Engineering a nanobody against the Rho-binding antiterminator of Undibacterium

A phenylalanine near the C-terminus of the target, the Rho-binding antiterminator from Undibacterium, lies against both loop and framework side chains of the starting nanobody. All structures and binding changes described here are computational predictions, not experimental observations.

Target sequence: MNNTPENTYRSVNCEFHDVLEALATRRQRCVLVYLAEDGSTQTCEALITDVYAKAGADYLRLDNASELRLDRLLQVDGERPEQFELRFPNR

Starting binder sequence: QVQLQESGGGLVQAGGSLRLSCAASGTIIEFFPVGWYRQAPGKERELVAGIAELDRTKYADSVKGRFTISRDNAKNTVYLQMNSLKPEDTAVYYCAVILPYFYRGSEPKVYWGQGTQVTVSS

Backbone model:
């Protein structure tokens, strides 16, 4: 179940977005590393079939019909999006 | 499933050294901040050292110059080198990985190891 209406999505940087668009346009299979909802890091090889916006966030669709919000991506074919802002909890 | 396993604790004389290790699985620590925390009996858990993107580090004032945090991304492992140990360093030491939380106003999700006991005798 997606929790989209209460979220504030922060878009990925333009260079990373362009990489995704290029992979989709060229129909080039790629290796995606992403953060799953359970906190695990997942890796898959897939074809990006679409990159689109909806409900204030950006998404990609894979050839297995699954959808990933772009802020869950950690790396695609070695390219990384923006750095995470870092805070260490005091306890 | 994210799991963190600490090792390297033990009993050591004041002035001695120990090296703690935190081996991670289910996550790739290269992408996230990792911290060492400690908790002495009757006290709140406190951040001791943290390592973040581009290997930026931070340390509690009480350990600066004595402790060094580092990581080996190929082994998916974070280390804490503890030199010039003092009895007040006695505590259970915990490794933690800090994951982003995707909803505004929420705290980051933190995964903890089981802890490893460090005891410094005088």
């Amino acid at each position: 179940m997606n929790n989209t209406p209460e979220n504030t999505y922060r878009s990925v940087n333009c260079e990373f977005h362009d990489v995704l668009e290029a992979l989709a346009t060229r129909r080039q299979r790629c290796v995606l590393v992403y953060l799953a909802e359970d906190g695990s890091t997942q890796t898959c090889e897939a074809l990006i079939t679409d990159v689109y916006a909806k409900a204030g966030a950006d998404y990609l669709r894979l050839d297995n019909a699954s959808e990933l919000r772009l802020d869950r991506l950690l790396q695609v074919d070695g390219e990384r999006p923006e750095q995470f802002e870092l805070r260490f909890p005091n306890r | 499933q994210v799991q963190l396993q600490e090792s390297g604790g033990g009993l050591v004389q004041a002035g001695g050294s120990l090296r703690l290790s935190c081996a991670a699985s289910g996550t790739i620590i290269e992408f996230f901040p990792v911290g060492w925390y400690r908790q002495a009996p009757g006290k709140e858990r406190e951040l001791v050292a943290g390592i973040a993107e581009l290997d930026r580090t931070k340390y509690a004032d009480s350990v600066k110059g004595r402790f060094t945090i580092s990581r080996d991304n190929a082994k998916n492992t974070v280390y804490l080198q503890m030199n010039s140990l003092k009895p007040e360093d006695t505590a259970v030491y915990y490794c933690a990985v800090i994951l982003p939380y995707f909803y505004r106003g929420s705290e980051p999700k933190v995964y903890w190891g089981q802890g490893t006991q460090v005891t410094v005798s005088s």

Numbering runs sequentially along each chain and follows no antibody scheme. The phenylalanine is target F88, met by binder P33, L47, A52, K58 and I98. Nearby, binder Y37, E44 and W112 gather around target R91. The binder's CDR1 loop also covers a second patch, which includes target V33, T41, L74 and R80. Every swap is made in the parent sequence, meaning the best binder so far.

Trial 1. T27F+E53N+R104H alters all three CDRs. In the parent, T27 grazes target T41, E53 rests against target Q83, and R104 just reaches target T8. Evaluated for its predicted effect on binding, the set is strongly unfavorable. No reliable binding arrangement emerges, so contacts cannot show which swap is responsible.

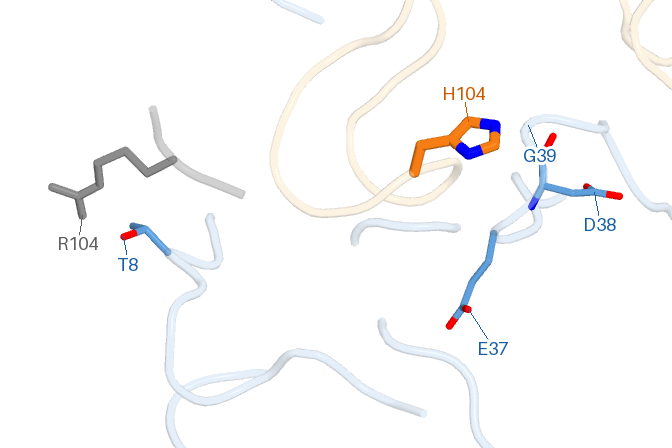
R104H, overlaid on the parent's pose near target T8, E37 and D38, with the old side chain gray, the new one orange and target residues blue. Here and below, any dashes link polar atoms that lie close in one sampled model; the description keeps to bonds found in a majority of the models.

Trial 2. I28P+F31I+L54F changes I28, which lies on target T41, and F31, which nestles among target V33, L74, Q75 and R80. L54 in CDR2 has no lasting partner. These swaps are expected to weaken the complex greatly. The variant cannot be placed with confidence. Losing the broad aromatic face at 31 or constraining CDR1 with proline could each be to blame.

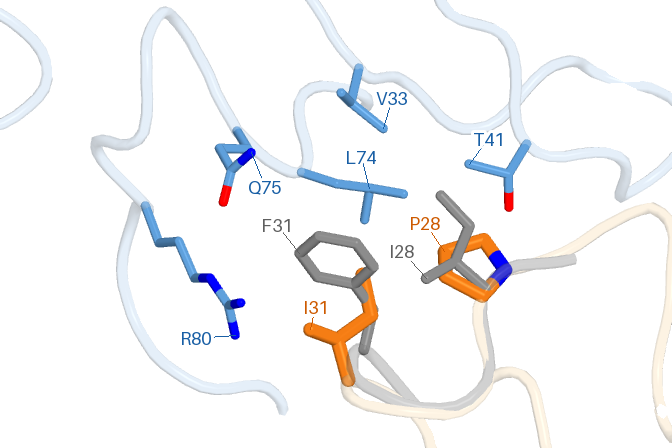
F31I and I28P, overlaid on the parent's pose beside target V33, T41, L74 and R80.

Trial 3. P33V+A52V+P100M replaces P33 of CDR1, against target L86 and F88; A52 of CDR2, against target F88; and P100 of CDR3, which brushes target L35. Following these swaps, the modelled complex shows severely impaired binding. Its geometry is uncertain. Branched valines may crowd target F88, and removing prolines may loosen the binder's loops.

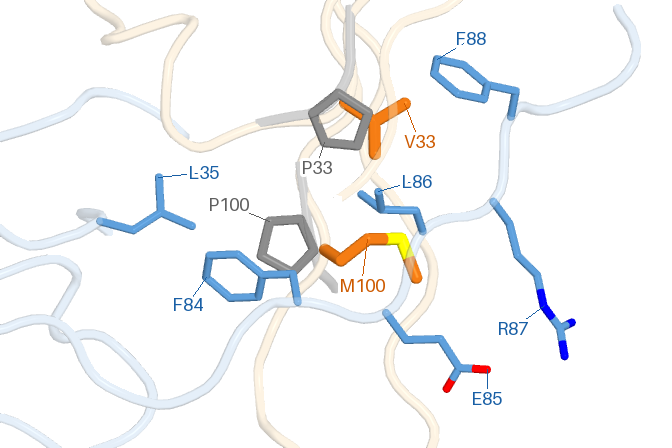
P100M and P33V, overlaid on the parent's pose with target L35, L86 and F88.

Trial 4. G26K+G50W+Y103L involves G26 of CDR1, whose backbone hydrogen-bonds to that of target T41. Binder G50 and Y103 lightly touch target F88 and R72, respectively. If you make these swaps, predicted binding falls sharply. No dependable pose results, perhaps because large side chains do not fit where the glycines sit.

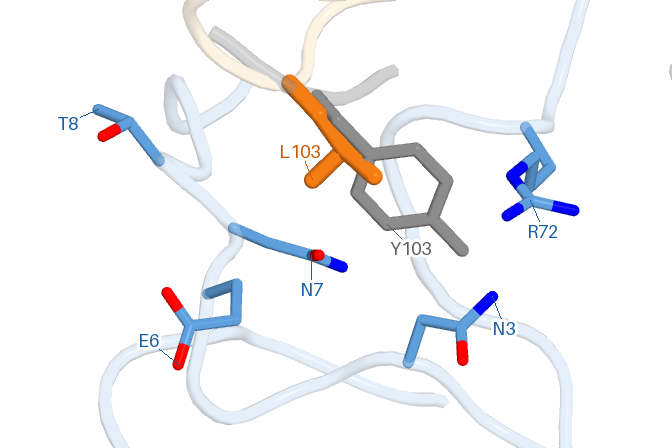
Y103L, overlaid on the parent's pose near target E6, T8 and R72.

Trial 5. E53S+L54D+K109T changes E53, the CDR2 residue against target Q83, along with L54 and the CDR3 residue K109, neither in steady contact. Predicted binding for this variant seems higher than for the parent sequence. S53 now hydrogen-bonds to target Q83, while D54 and T109 remain unengaged. Binder Y103 gains contact with target E6, and binder A52 leaves target F88. A short hydroxyl side chain plausibly suits the glutamine's amide, though the swaps are not tested separately. All three are carried forward.

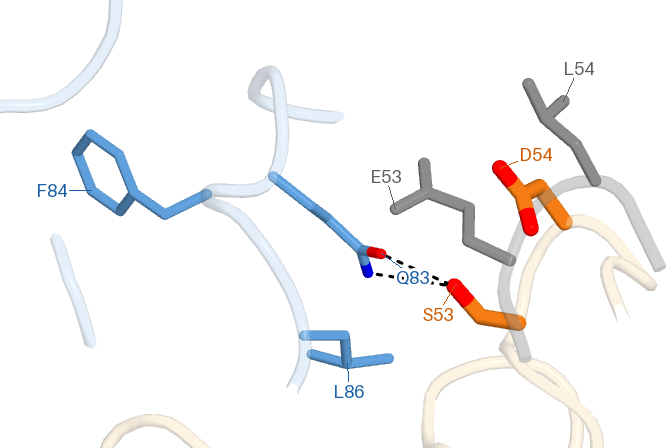
E53S and L54D with target Q83, F84 and L86.

Trial 6. G26S adds a small side chain to the CDR1 glycine that pairs with the backbone of target T41. The computed verdict on binding is strongly unfavorable, and no trustworthy pose is found. This single swap suggests that the position needs either glycine's tiny size or its access to unusual backbone angles.

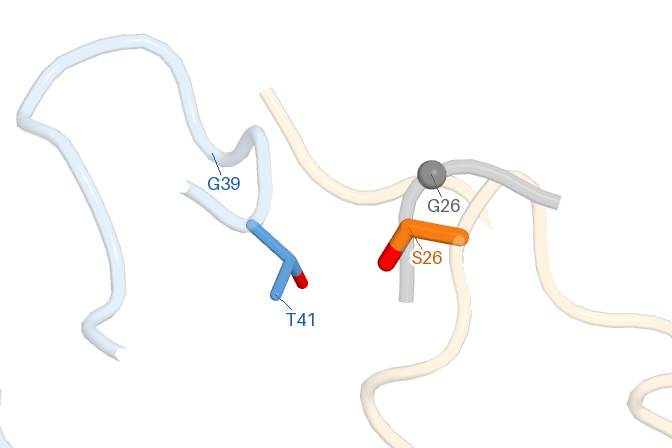
G26S beside target G39 and T41.

Trial 7. F32V+I98M+F102W replaces F32 of CDR1, on target L35 and L74, and two CDR3 residues: I98, on target F88 and P89, and F102, on target L35 and G39. The combination is expected to weaken the complex substantially. V32 has no steady contact, M98 keeps the same partners, and W102 moves to target E37 and R72. Binder Y103 also loses target E6. Valine may be too short to reach the leucines, which is one possible cause among several.

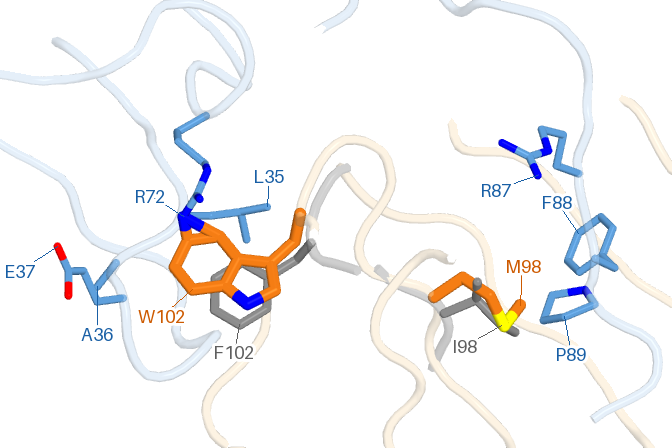
F102W and I98M with target E37, R72, F88 and P89.

Trial 8. T27Y puts an aromatic ring where the CDR1 threonine skims target T41. Following this swap, the complex shows greatly impaired binding in the prediction. There is no reliable structure to inspect, but together with T27F in trial 1, the result suggests that this position tolerates bulky rings poorly.

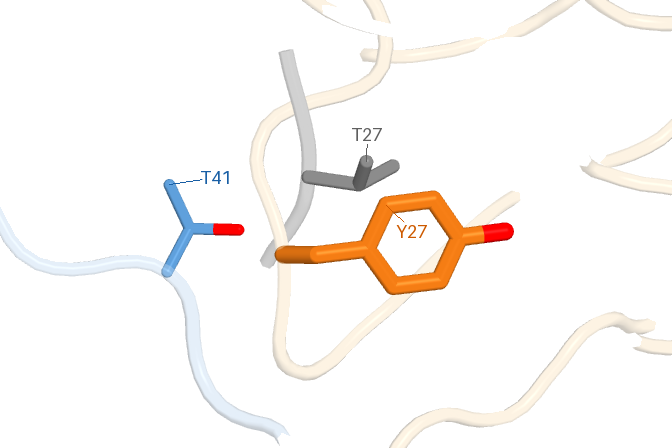
T27Y beside target T41.

Trial 9. L99I+F102N+G105D reworks CDR3, where L99 and F102 both lean on target L35 and G39, and G105 grazes target E6. If you make these swaps, predicted binding goes up. N102 lies against target D71 and hydrogen-bonds to it, I99 only brushes its former partners, and D105 just reaches target L86. Binder T27 gains a hydrogen bond to target T41, while binder E30 and Y103 lose their packing against target R80 and E6, respectively. An amide donor suits an aspartate, so N102 is a likely contributor, although it is not isolated here. All three swaps join the parent sequence.

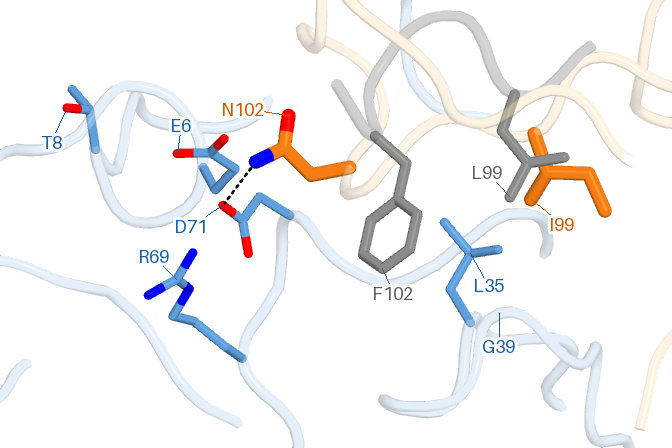
F102N and L99I near target L35, G39 and D71, with the parent overlaid on the variant's pose.

Trial 10. I28F+F32L+I51Y changes I28, on target T41; F32, spanning target L35 and L74; and I51 of CDR2, at the edge of target F88. Predicted binding seems far lower than for the parent sequence. F28 keeps target T41 and adds a hydrogen bond involving the backbone, and Y51 stays peripheral. However, L32 misses target L74, and framework residues Y37 and E44 release target R91, breaking a salt bridge. These losses probably outweigh the new bond.

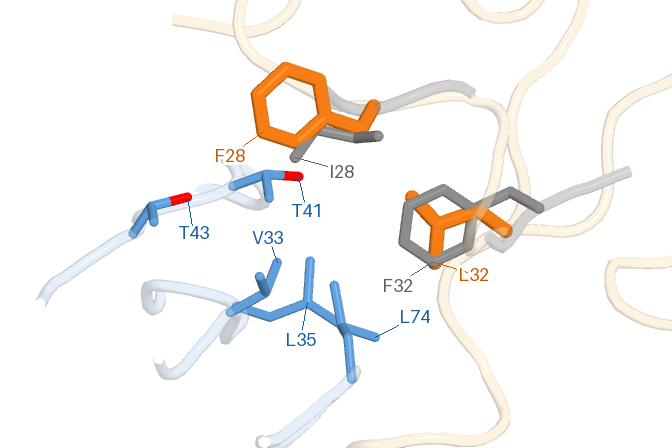
I28F and F32L with target L35, T41 and L74.

Trial 11. G35N+Y101Q+Y111K replaces Y101 of CDR3, which lies against target E6 and R72 and has a backbone hydrogen bond with the latter. Binder G35 grazes target F88, and binder Y111 grazes target D38 and G39. Assessed for modelled binding, the set is strongly unfavorable. Q101 has no stable partner, and K111 remains marginal. N35 meets target F88 as binder I98 loses it. Both the missing tyrosine and a polar group intruding beside target F88 could be costly.

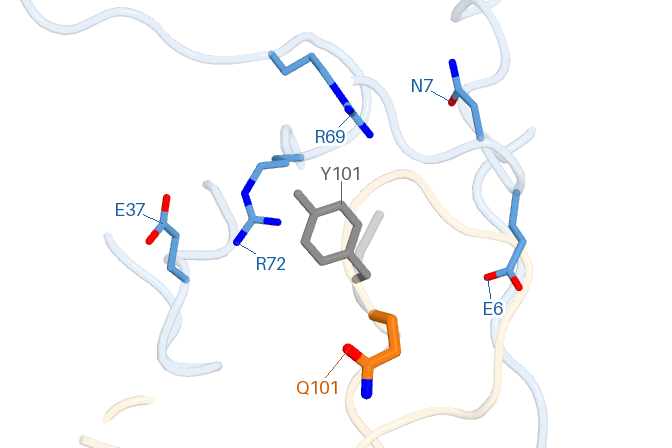
Y101Q with target E6, E37 and R72.

Trial 12. I28D+N102F+Y103F alters I28, on target T41; N102, bonded to target D71; and Y103, now against target D71 and Q83. These swaps are expected to weaken the complex markedly. The binder shifts, with F102 against target L35, A36 and E37 and F103 making only glancing contact. D28 hydrogen-bonds to target T41, but binder G26 and T27 lose their bonds to it. The new contacts apparently fail to repay those given up.

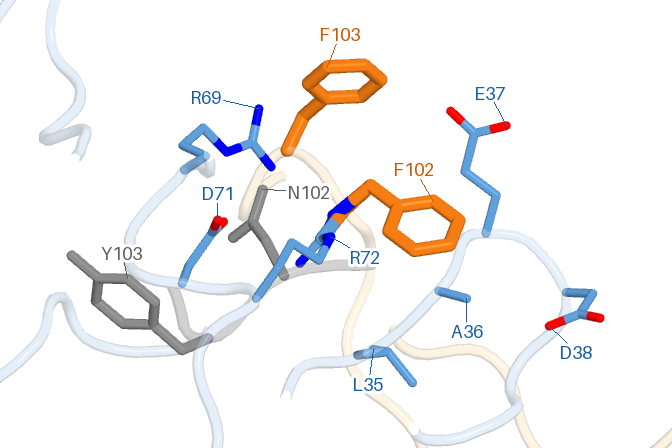
N102F and Y103F near target L35, E37, D71 and R72, with the parent overlaid on the variant's pose.

Trial 13. Y103N exchanges the CDR3 ring lying on target D71 and Q83 for a small amide. Following this swap, the modelled complex shows improved binding. N103 stays against target D71 and makes main-chain hydrogen bonds with the backbones of target D71 and F84. Elsewhere, binder R56 forms a salt bridge with target E85, and binder Y101 hydrogen-bonds to target E37. Since the new bonds at 103 use the backbone, the smaller residue probably helps by letting the loop settle closer. Y103N is carried forward.

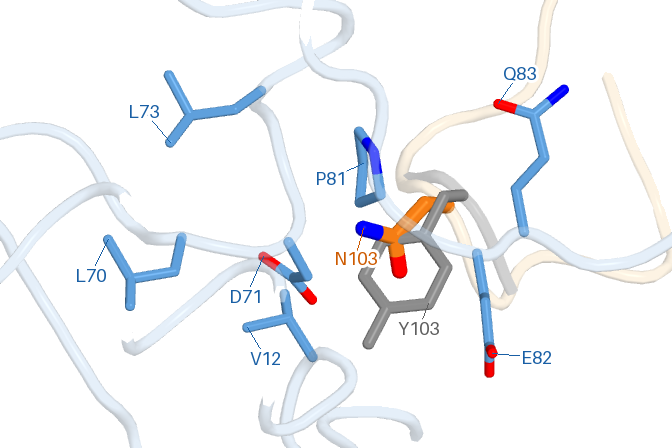
Y103N with target D71, P81 and Q83.

Trial 14. G26N+N102Q+R104T changes G26, paired with target T41; N102, now hydrogen-bonded to target T8 and D71; and R104, resting on target R10. If you make these swaps, predicted binding drops steeply. Q102 bonds to the backbone of target D71, and T104 to that of target T8. Binder N26 and T27 lack the bonds to target T41, and binder L47 loses its backbone bond with target N90. The result agrees with G26S, although the CDR3 swaps may add to the damage.

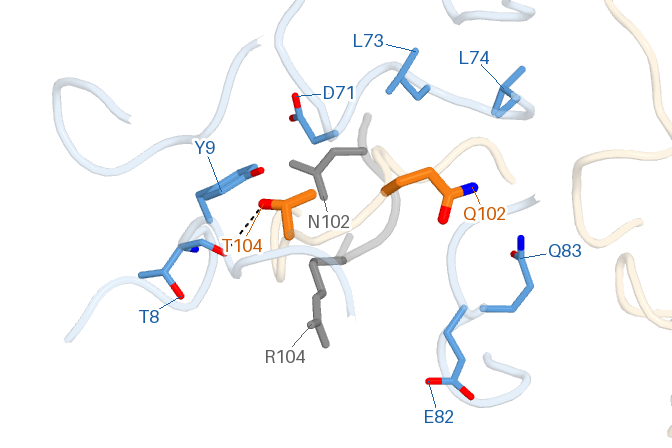
N102Q and R104T with target T8, Y9 and D71.

Trial 15. F32N+N102F+N103Y makes the residue on target L35 and L74 polar, and restores rings in place of the asparagines bonded to target T8, D71 and F84. Computed binding seems much lower than for the parent sequence. No convincing pose emerges. A likely explanation is mismatched chemistry at both sites, with an amide facing leucines and bulky rings facing an aspartate.

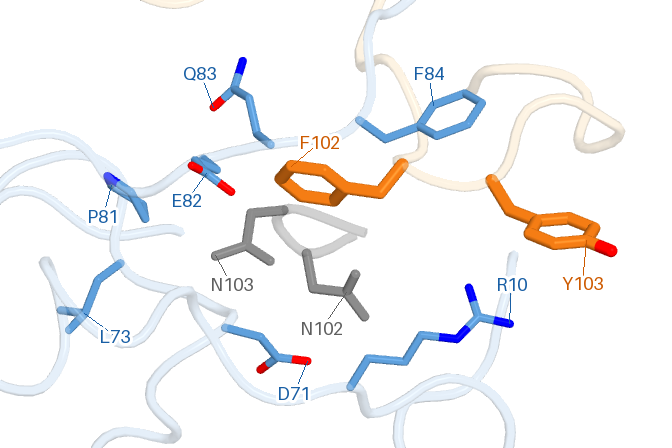
N102F and N103Y, overlaid on the parent's pose near target D71, Q83 and F84.

Trial 16. P100T+N102F+N103Y again replaces the asparagines on target D71, this time along with P100, which sits against target L86. The predicted effect on binding is strongly unfavorable. The binder shifts: T100 meets target P81, F102 lodges among residues including target V12, F16 and L74, and Y103 is scarcely engaged. Binder F31 loses target L74 and R80, and binder E30 loses its salt bridge to target R80. The new ring at 102 appears to compete for a surface that CDR1 already covers.

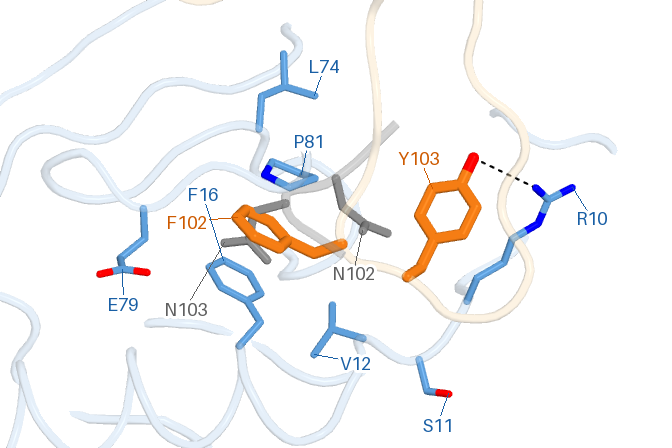
N102F and N103Y near target V12, F16, L74 and P81, with the parent overlaid on the variant's pose.

Trial 17. N102P changes only the CDR3 residue that hydrogen-bonds to target T8 and D71. The swap is expected to weaken the complex greatly. P102 touches target D71 and R72 and has a backbone hydrogen bond with target R69, but the original bonds disappear, as does the salt bridge from binder R56 to target E85. Proline cannot donate a hydrogen bond and restricts the backbone, and either property may matter.

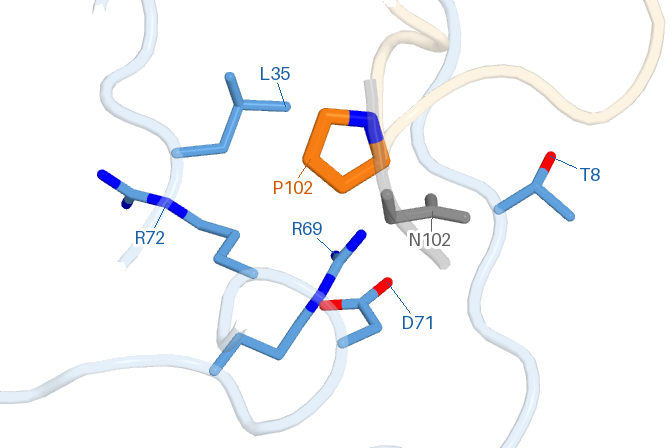
N102P with target T8, R69, D71 and R72.

Trial 18. R104K keeps the positive charge of the CDR3 arginine lying against target R10. Following this swap, the predicted complex shows severely impaired binding. K104 has a backbone hydrogen bond with target T8, but binder R56, I98 and Y101 lose their respective interactions with target E85, L86 and E37. Charge alone seems insufficient. Arginine's flat guanidinium group may help seat the loop, which would also fit the histidine and threonine variants of trials 1 and 14.

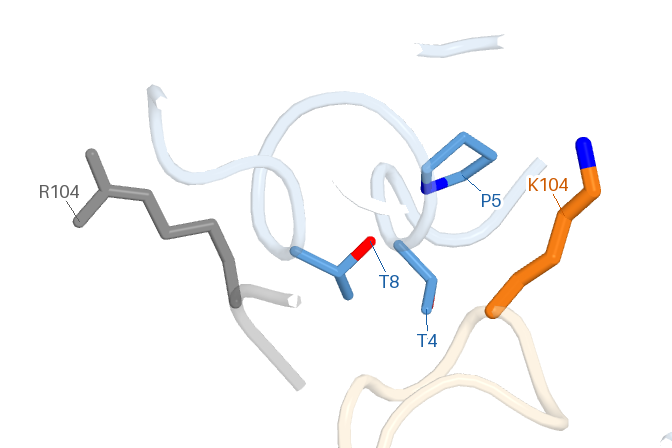
R104K near target T4, P5 and T8, with the parent overlaid on the variant's pose.

The best design is that of trial 13, which carries E53S+L54D+L99I+F102N+Y103N+G105D+K109T. It is predicted to bind far better than the starting nanobody, and its interface is modelled with confidence.

Final binder sequence: QVQLQESGGGLVQAGGSLRLSCAASGTIIEFFPVGWYRQAPGKERELVAGIASDDRTKYADSVKGRFTISRDNAKNTVYLQMNSLKPEDTAVYYCAVIIPYNNRDSEPTVYWGQGTQVTVSS

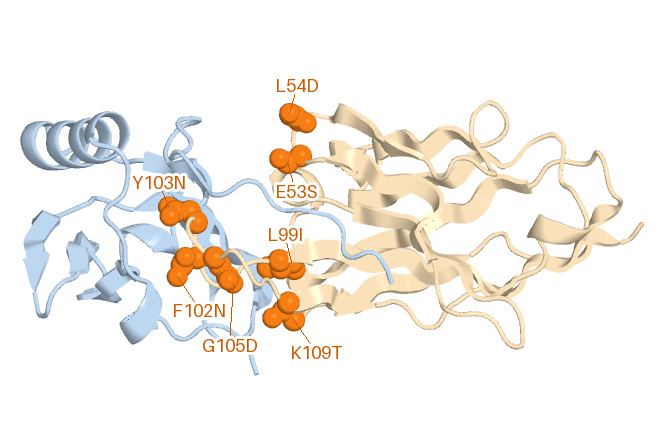
The final complex, with the target pale blue, the binder pale orange and side chains that differ from the start as orange spheres.

The predictions favor a binder that holds three regions of this target. At the target's C-terminal tail, binder P33, L47, I98 and P100 supply nonpolar surface for target L86, F88 and P89, flanked by salt bridges from binder E44 to target R91 and from binder R56 to target E85. On the target's strands, CDR1 does best with glycine at 26 and threonine at 27 bonding to target T41, and phenylalanines at 31 and 32 covering target V33, L35 and L74, while binder E30 pairs with nearby target R80. Around target D71, the predictions favor small polar asparagines at binder 102 and 103, set between tyrosine at 101 and arginine at 104.

They disfavor a side chain at binder 26, a ring at 27, proline at 102 and even the conservative lysine at 104. Combined swaps also argue, less directly, against smaller residues at 32 and against returning aromatic rings to 102 and 103, where added packing can come at the expense of CDR1's contacts.